Biochemist: The target is a DUF402 domain-containing protein from Microcella.

Target sequence: MTLEPGSDAELRWRKWDGSPHWVHPVIVLGEDETGVWFGQQQGTVSRRPGADFHAYRPNVKVLMPGEQWMPAFFPDREGSRIGLYVDIAAELRLEEFGASAIDMDLDVIVRAPRASPYIDDVDEFSEHRRTLGYPDAVAARVLADARRVRDLAARREGVFDGRAAAWLALMER

Starting binder: MITITFSSGDKATRRELIMMLISMDDAADSEDEDARRHYLELEEEYESSGSGPMSDEEQDAIIFQ

Backbone model:
């Protein structure tokens, strides 16, 4: 799979029932042993039916082969801490246009200075499990992934070990 | 300073509130009074929109009732 560094791509999310969700325009930054890195510049507009979201700050995201979650890393600043938004997904894969995935509701969040990582939107996940009909095995895997990601983020292990900083620096120029 | 716009006057979901807060985290301490006020308003809305962090046991109770 080859997306050329510097090219435009899209991260296309859908709901379990196939309905369209967020589409994030991104720039392909490159590939390393972690995976394929994407970036968004300040002002990049992501869209879902009924809403436009304008990136206030640059960020980077990485698709890691074999993983069904996509971390997004936001700049670290004096007096604050790096922001972390991790989407837990299903069917996350590279595509000719960038990447596609199913949004499985659960997110792992690091926000505000010194806050521990936490799993968010458990109520929504529980509701969608019923209303959209997530199979039990899928729901269990999604929850297990969210917990593993939360714990990795808390220990600053794997992709959370600081390696994103060099990629973030490319977006902050 | 607007980070999200809605085509039908809908309000941001909890997820969209946290997307905004993480994206504009540095506005919390901004000398731009409008940016700082906007951030604080979003943070208040986010905190009131749902439960905060839960233990794994509390999560299981909700998910596998």
């Amino acid at each position: 799979m080859t997306l050329e560094p510097g090219s435009d791509a899209e991260l296309r999310w859908r709901k379990w029932d196939g309905s369209p969700h967020w589409v994030h325009p991104v720039i392909v930054l490159g590939e390393d042993e972690t995976g394929v890195w994407f970036g968004q510049q300040q002002g990049t507009v992501s869209r879902r039916p009924g809403a436009d979201f304008h990136a206030y700050r640059p960020n980077v995201k990485v698709l890691m082969p074999g993983e069904q979650w996509m971390p997004a890393f936001f700049p670290d600043r004096e007096g604050s801490r790096i922001g972390l938004y991790v989407d837990i997904a299903a069917e996350l894969r590279l595509e000719e246009f960038g990447a596609s995935a199913i949004d499985m509701d659960l997110d792992v969040i690091v926000r505000a200075p010194r806050a521990s990582p936490y799993i968010d939107d458990v109520d929504e996940f529980s509701e969608h499990r019923r209303t959209l009909g997530y199979p039990d095995a899928v729901a269990a895997r999604v929850l297990a992934d969210a917990r593993r990601v939360r714990d990795l983020a808390a220990r600053r292990e794997g992709v959370f070990d600081g390696r994103a900083a060099a990629w973030l620096a490319l977006m902050e120029r | 300073m607007i980070t999200i716009t809605f085509s039908s006057g809908d309000k941001a979901t909890r997820r969209e509130l946290i997307m905004m807060l993480i994206s504009m985290d540095d506005a919390a301490d901004s000398e731009d009074e409008d940016a700082r006020r906007h951030y604080l308003e979003l943070e208040e809305e986010y905190e009131s929109s749902g439960s905060g962090p839960m233990s794994d046991e509390e999560q299981d109770a909700i998910i596998f009732q």

All structures and binding effects here are computed predictions, not measurements. What does M1L+S7P+E43L do to the binder?

Structural biologist: Computed binding goes down sharply. Pro7 touches the target's Ala51 and Asp52 but lacks an amide hydrogen, and Ser7's backbone hydrogen bond to target Gly50 disappears. Leu43 cannot keep glutamate's salt bridge to target Arg111, and Leu1 loses methionine's contact with target Tyr56. The starting design remains the baseline.

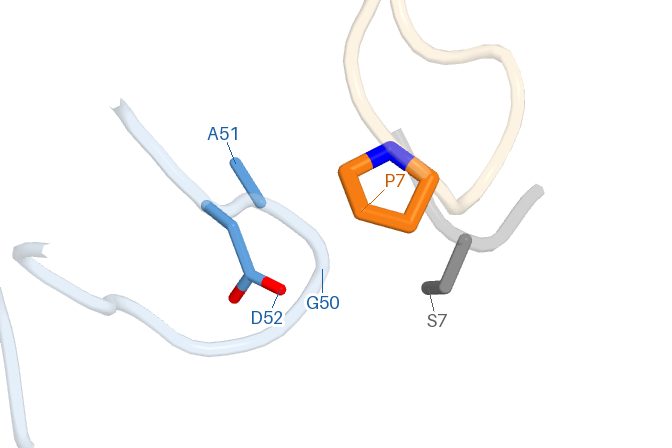
S7P beside target Gly50, Ala51 and Asp52, with the old side chain gray, the new orange and the target blue. These views use one predicted model apiece and draw its polar contacts as dashes; the text follows the consensus of the predictions, so the two can differ.

Biochemist: What about E16Q+Q59N+F64W?

Structural biologist: This mutant is less likely to bind, by the model. Neutral Gln16 gives up the salt bridge to target Arg48, and shorter Asn59 loses the hydrogen bond to target Arg147. Trp64 trades the target's Leu143 for Ala139 and Ala140, and the binder shifts.

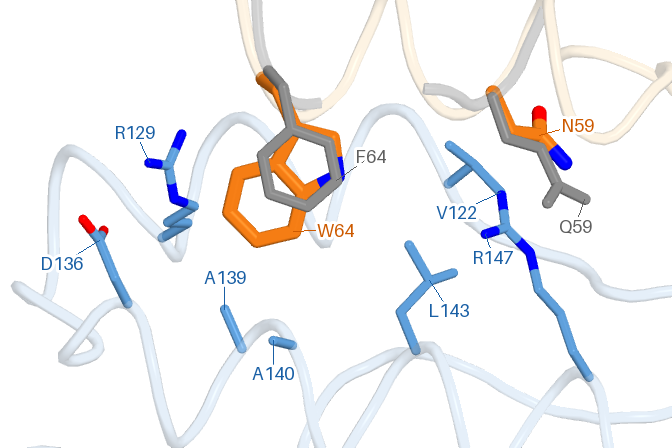
F64W and Q59N near target Val122, Arg129, Leu143 and Arg147.

Biochemist: And R14L+I22V+Q59H?

Structural biologist: Computed binding goes far down, with no reliable placement. In the baseline, Arg14 pairs with target Asp120, Gln59 bonds to target Arg147, and Ile22 nestles against the target's Phe74, Tyr85 and Ile109. Losing the charge or shrinking that hydrophobic contact might be responsible.

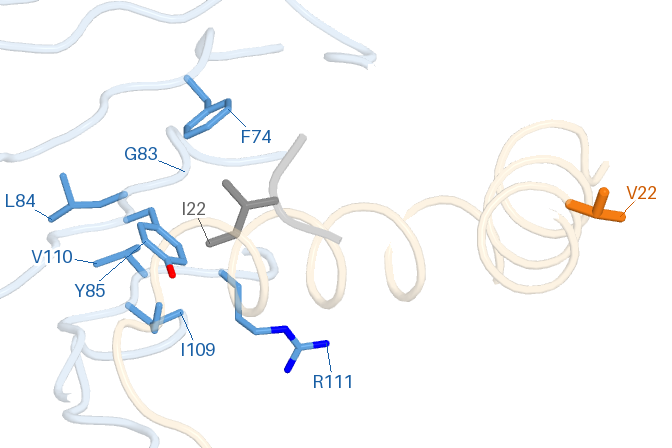
I22V, laid onto the earlier pose, near target Phe74, Tyr85 and Ile109.

Biochemist: How does I22D+D26P+D60M fare?

Structural biologist: By the model it is much less likely to bind, and its position is uncertain. Asp22 brings charge to a hydrophobic patch, Pro26 may distort the first helix beside target Arg57, and Met60 cannot replace aspartate's salt bridge to target Arg147.

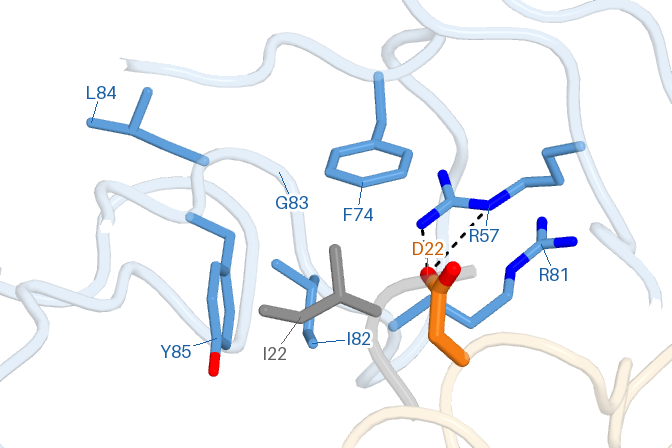
I22D near target Arg57, Phe74 and Tyr85.

Biochemist: Next, S7T+E43P+Y46K?

Structural biologist: Computed binding goes down steeply, leaving no trustworthy pose. Thr7 is a mild change beside target Gly50. Pro43, however, removes an acidic partner of target Arg111 and may disrupt the second helix, while Lys46 replaces a tyrosine that hydrogen-bonds to the target's Tyr118 and Asp120.

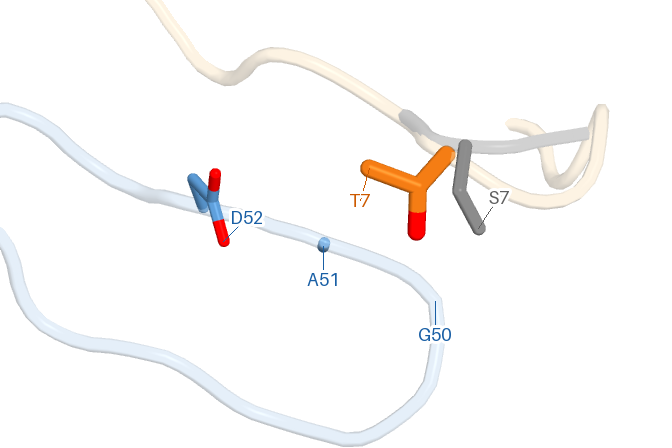
S7T beside target Gly50, Ala51 and Asp52.

Biochemist: What happens with Y39T+E47Y+D56E?

Structural biologist: The mutant is far less likely to bind, by the model. Tyr39 only grazed target Arg111, but Glu47 formed a salt bridge with it, and neither replacement holds a steady contact. In the third helix, Glu56 keeps aspartate's salt bridge to target Arg150 but loses the one to Arg147, suggesting that length matters as well as charge.

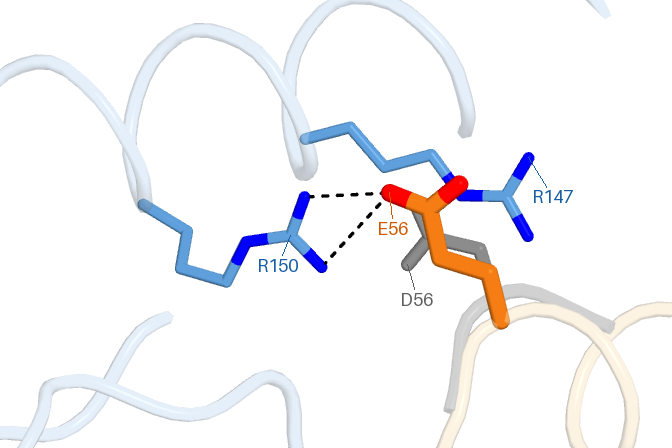
D56E with target Arg147 and Arg150.

Biochemist: And R14N+E16D+I22Q?

Structural biologist: Computed binding goes down heavily, and no dependable pose emerges. Asn14 lacks the charge to pair with target Asp120, Asp16 may fall short of target Arg48, and Gln22 is polar where isoleucine met aromatic rings.

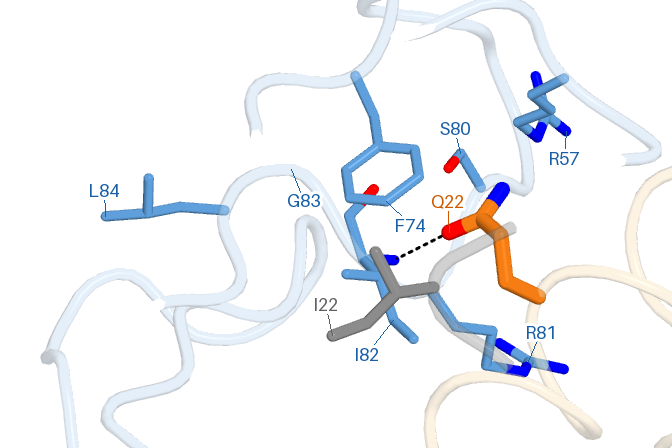
I22Q near target Arg57, Phe74 and Ile82.

Biochemist: What does I18F+Y46F+I63P give?

Structural biologist: Computed binding again goes far down, without a credible placement. Phe18 could crowd the target's Tyr85, Ile109 and Arg111, and Phe46 lacks tyrosine's hydrogen-bonding hydroxyl. Pro63 replaces a third-helix isoleucine that rested against the target's Val122, Phe125 and Leu143.

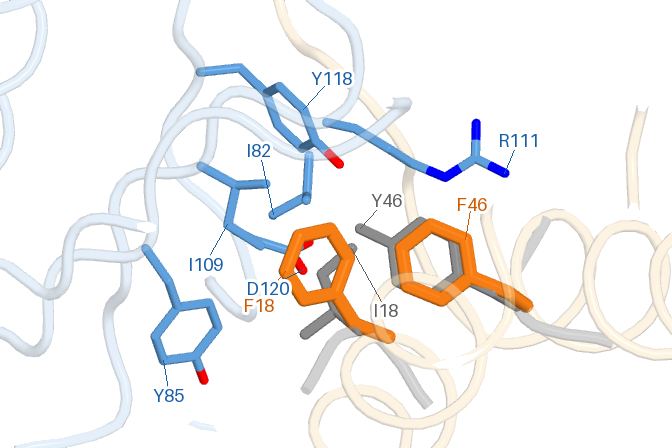
I18F and Y46F near target Tyr85, Ile109, Tyr118 and Asp120.

Biochemist: How about T3P+I18M+P53V?

Structural biologist: Computed binding goes up, making this the new baseline. Pro3, in a loop, keeps the backbone hydrogen bond to target His54 and adds contact with the target's Phe53 and Tyr56. Met18 retains target Tyr85 and Ile109 but leaves Arg111, while Val53 touches target Arg114 as well as Tyr118. The added loop packing may help, though no substitution can be credited alone.

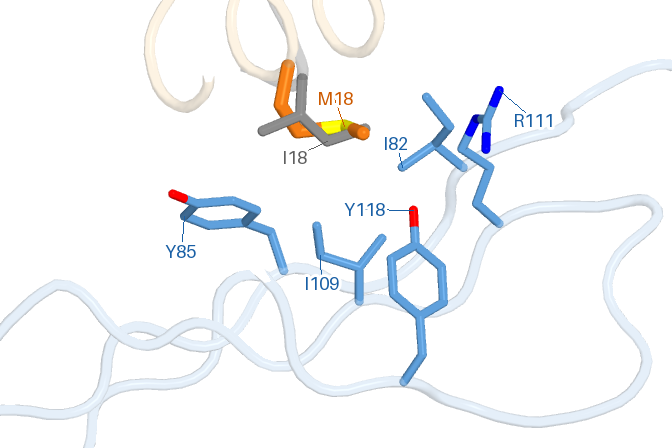
I18M near target Tyr85, Ile109 and Arg111.

Biochemist: From there, R15P+D25I+M54L?

Structural biologist: It is less likely to bind, by the model. Arg15 formed salt bridges with the target's Asp87, Asp103 and Asp107, all lost with proline. Ile25 gives up aspartate's salt bridge to target Arg57 and its hydrogen bonds to the target backbone at Arg81 and Ile82. Leu54 loses methionine's hold on target Val122 and Asp123.

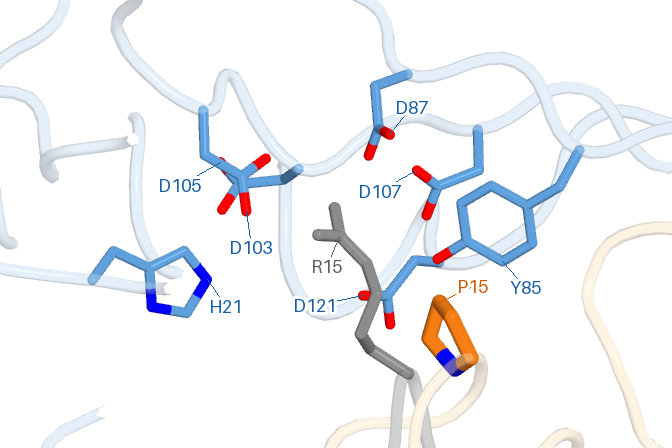
R15P near target Tyr85, Asp87, Asp103 and Asp107.

Biochemist: And M20Q+S23R+A28V?

Structural biologist: Computed binding goes down. Positions 20 and 28 keep much the same contacts, with target Phe53 and Arg81 respectively. Arg23 loses serine's hydrogen bond to the backbone of target Tyr56, and binder Pro3 parts from the target's Phe53 and Tyr56, perhaps because the larger side chain crowds it.

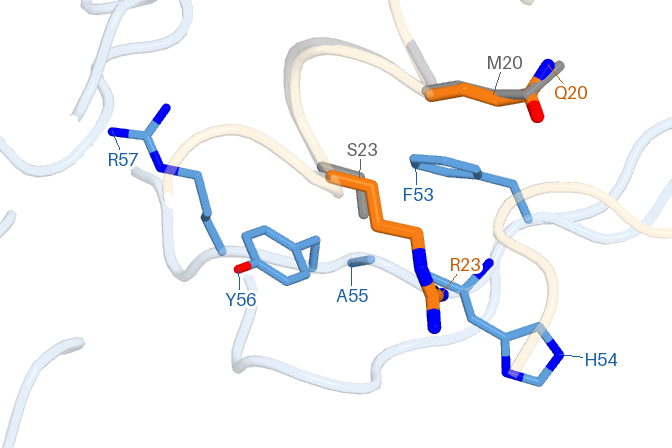
S23R and M20Q beside target Phe53, His54 and Tyr56.

Biochemist: What about I2P+R15K+M18I?

Structural biologist: By the model, this one is less likely to bind. Lys15 keeps the aspartate salt bridges, and Ile18 regains target Arg111. With Pro2, the binder's first three residues all lose touch with target Tyr56. That could matter, but the contacts do not settle the cause.

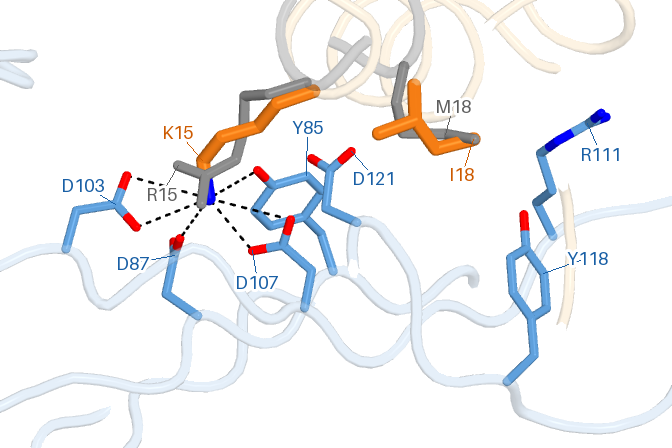
R15K and M18I near target Tyr85, Asp87, Asp103, Asp107 and Arg111.

Biochemist: Then E16L+D29E+E43R?

Structural biologist: Computed binding goes down sharply, and the binder cannot be placed with confidence. Leu16 forfeits the charge that paired with target Arg48, and Glu29 lengthens a partner of target Arg81. Arg43 probably repels target Arg111, which glutamate attracted.

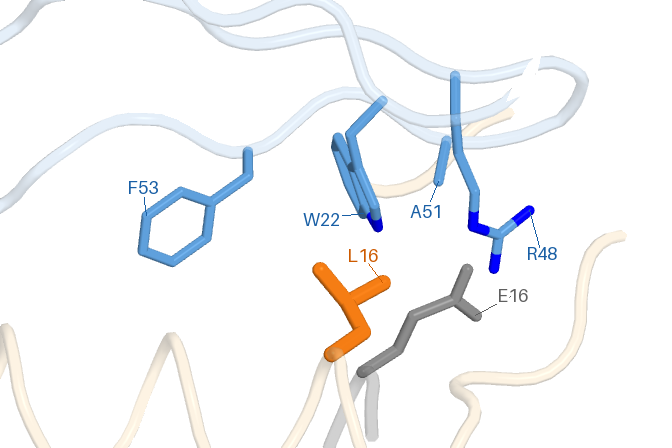
E16L near target Trp22, Arg48 and Phe53.

Biochemist: How does I4M+F6L+R15K do?

Structural biologist: It is more likely to bind, by the model, and becomes the baseline. On the binder's strand, Met4 reaches target Trp22 as well as Phe53, while Leu6 only brushes target Ala51, which phenylalanine lay against. Lys15 drops arginine's hydrogen bonds to target Tyr85 and Asp105 but keeps the salt bridges. R15K also appears in a mutant that fares worse, so it may simply be tolerated.

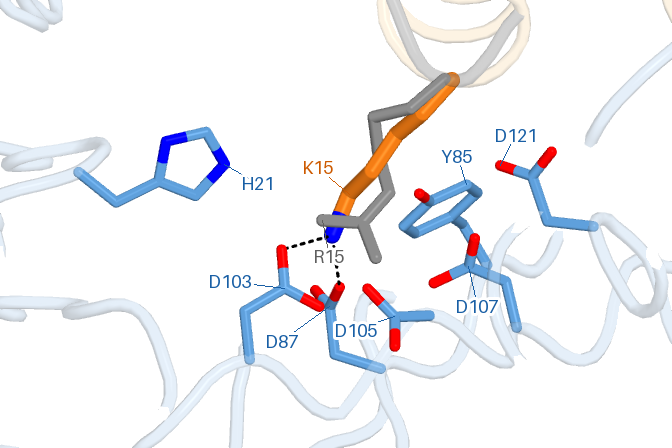
R15K near target Tyr85, Asp87, Asp103 and Asp107.

Biochemist: And I22V+Y46S+D56L?

Structural biologist: Computed binding goes a long way down, with no convincing pose. Val22 offers less surface to the target's Phe74, Ile82 and Tyr85, Ser46 probably cannot reach its Tyr118 and Asp120, and Leu56 has no charge for its Arg147 and Arg150.

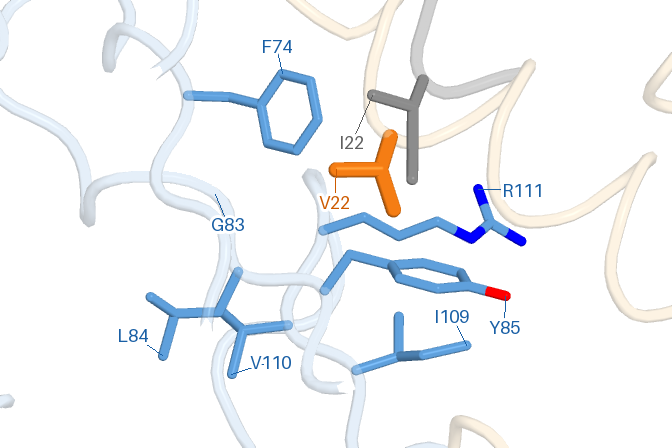
I22V near target Phe74, Tyr85 and Ile109.

Biochemist: What about E16Q+D56E+I62V?

Structural biologist: The model makes it much less likely to bind. Gln16 and Glu56 again lose the salt bridges to target Arg48 and Arg147 respectively, and Val62 loses contact with target Asp123. The binder shifts, and its Pro3 leaves target Phe53 and His54.

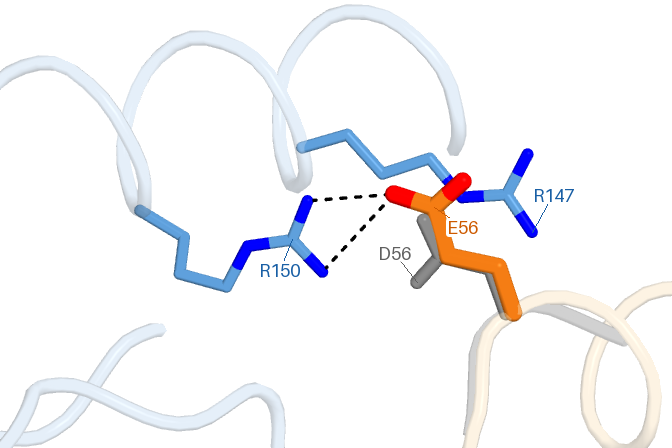
D56E with target Arg147 and Arg150.

Biochemist: Which design comes out best overall?

Structural biologist: The baseline carrying T3P+I4M+F6L+R15K+I18M+P53V. Its computed binding is far above the starting design's, and its interface is confidently predicted.

Final binder: MIPMTLSSGDKATRKELMMMLISMDDAADSEDEDARRHYLELEEEYESSGSGVMSDEEQDAIIFQ

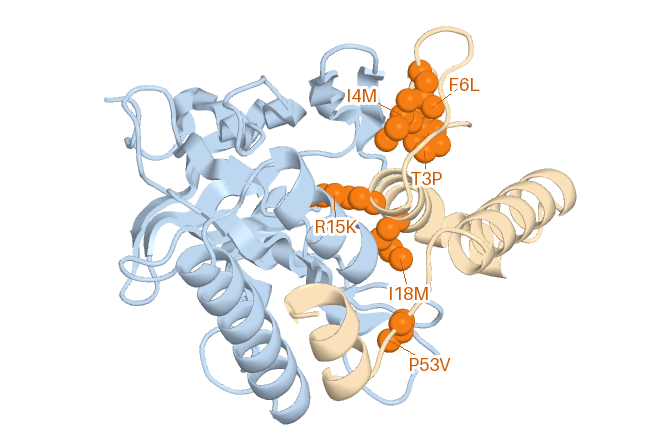
The final complex, target pale blue and binder pale orange, with side chains that differ from the start as orange spheres.

Biochemist: So what does this target want from a binder?

Structural biologist: The predictions favor backbone pairing of binder positions 3, 5 and 7 with the target's His54, Asp52 and Gly50. They also favor hydrophobic side chains: Pro3, Met4 and Met19 around target Phe53, Met18 and Ile22 against target Tyr85, and Ile63 against target Val122, Phe125 and Leu143.

Charges should complement the target's. Binder positions 14 and 15 suit positive side chains, facing Asp120 and the Asp87, Asp103 and Asp107 cluster. Binder Glu16, Asp25, Glu43, Glu47, Asp56 and Asp60 meet target arginines. Tyr46 supplies a long-reaching hydroxyl, and small Ser23 bonds to the target backbone.

The predictions argue against removing or reversing those charges, lengthening Asp56, making position 22 smaller or polar, and putting proline in the helices or at position 7. Every mutant combines substitutions, so each of these preferences is an inference.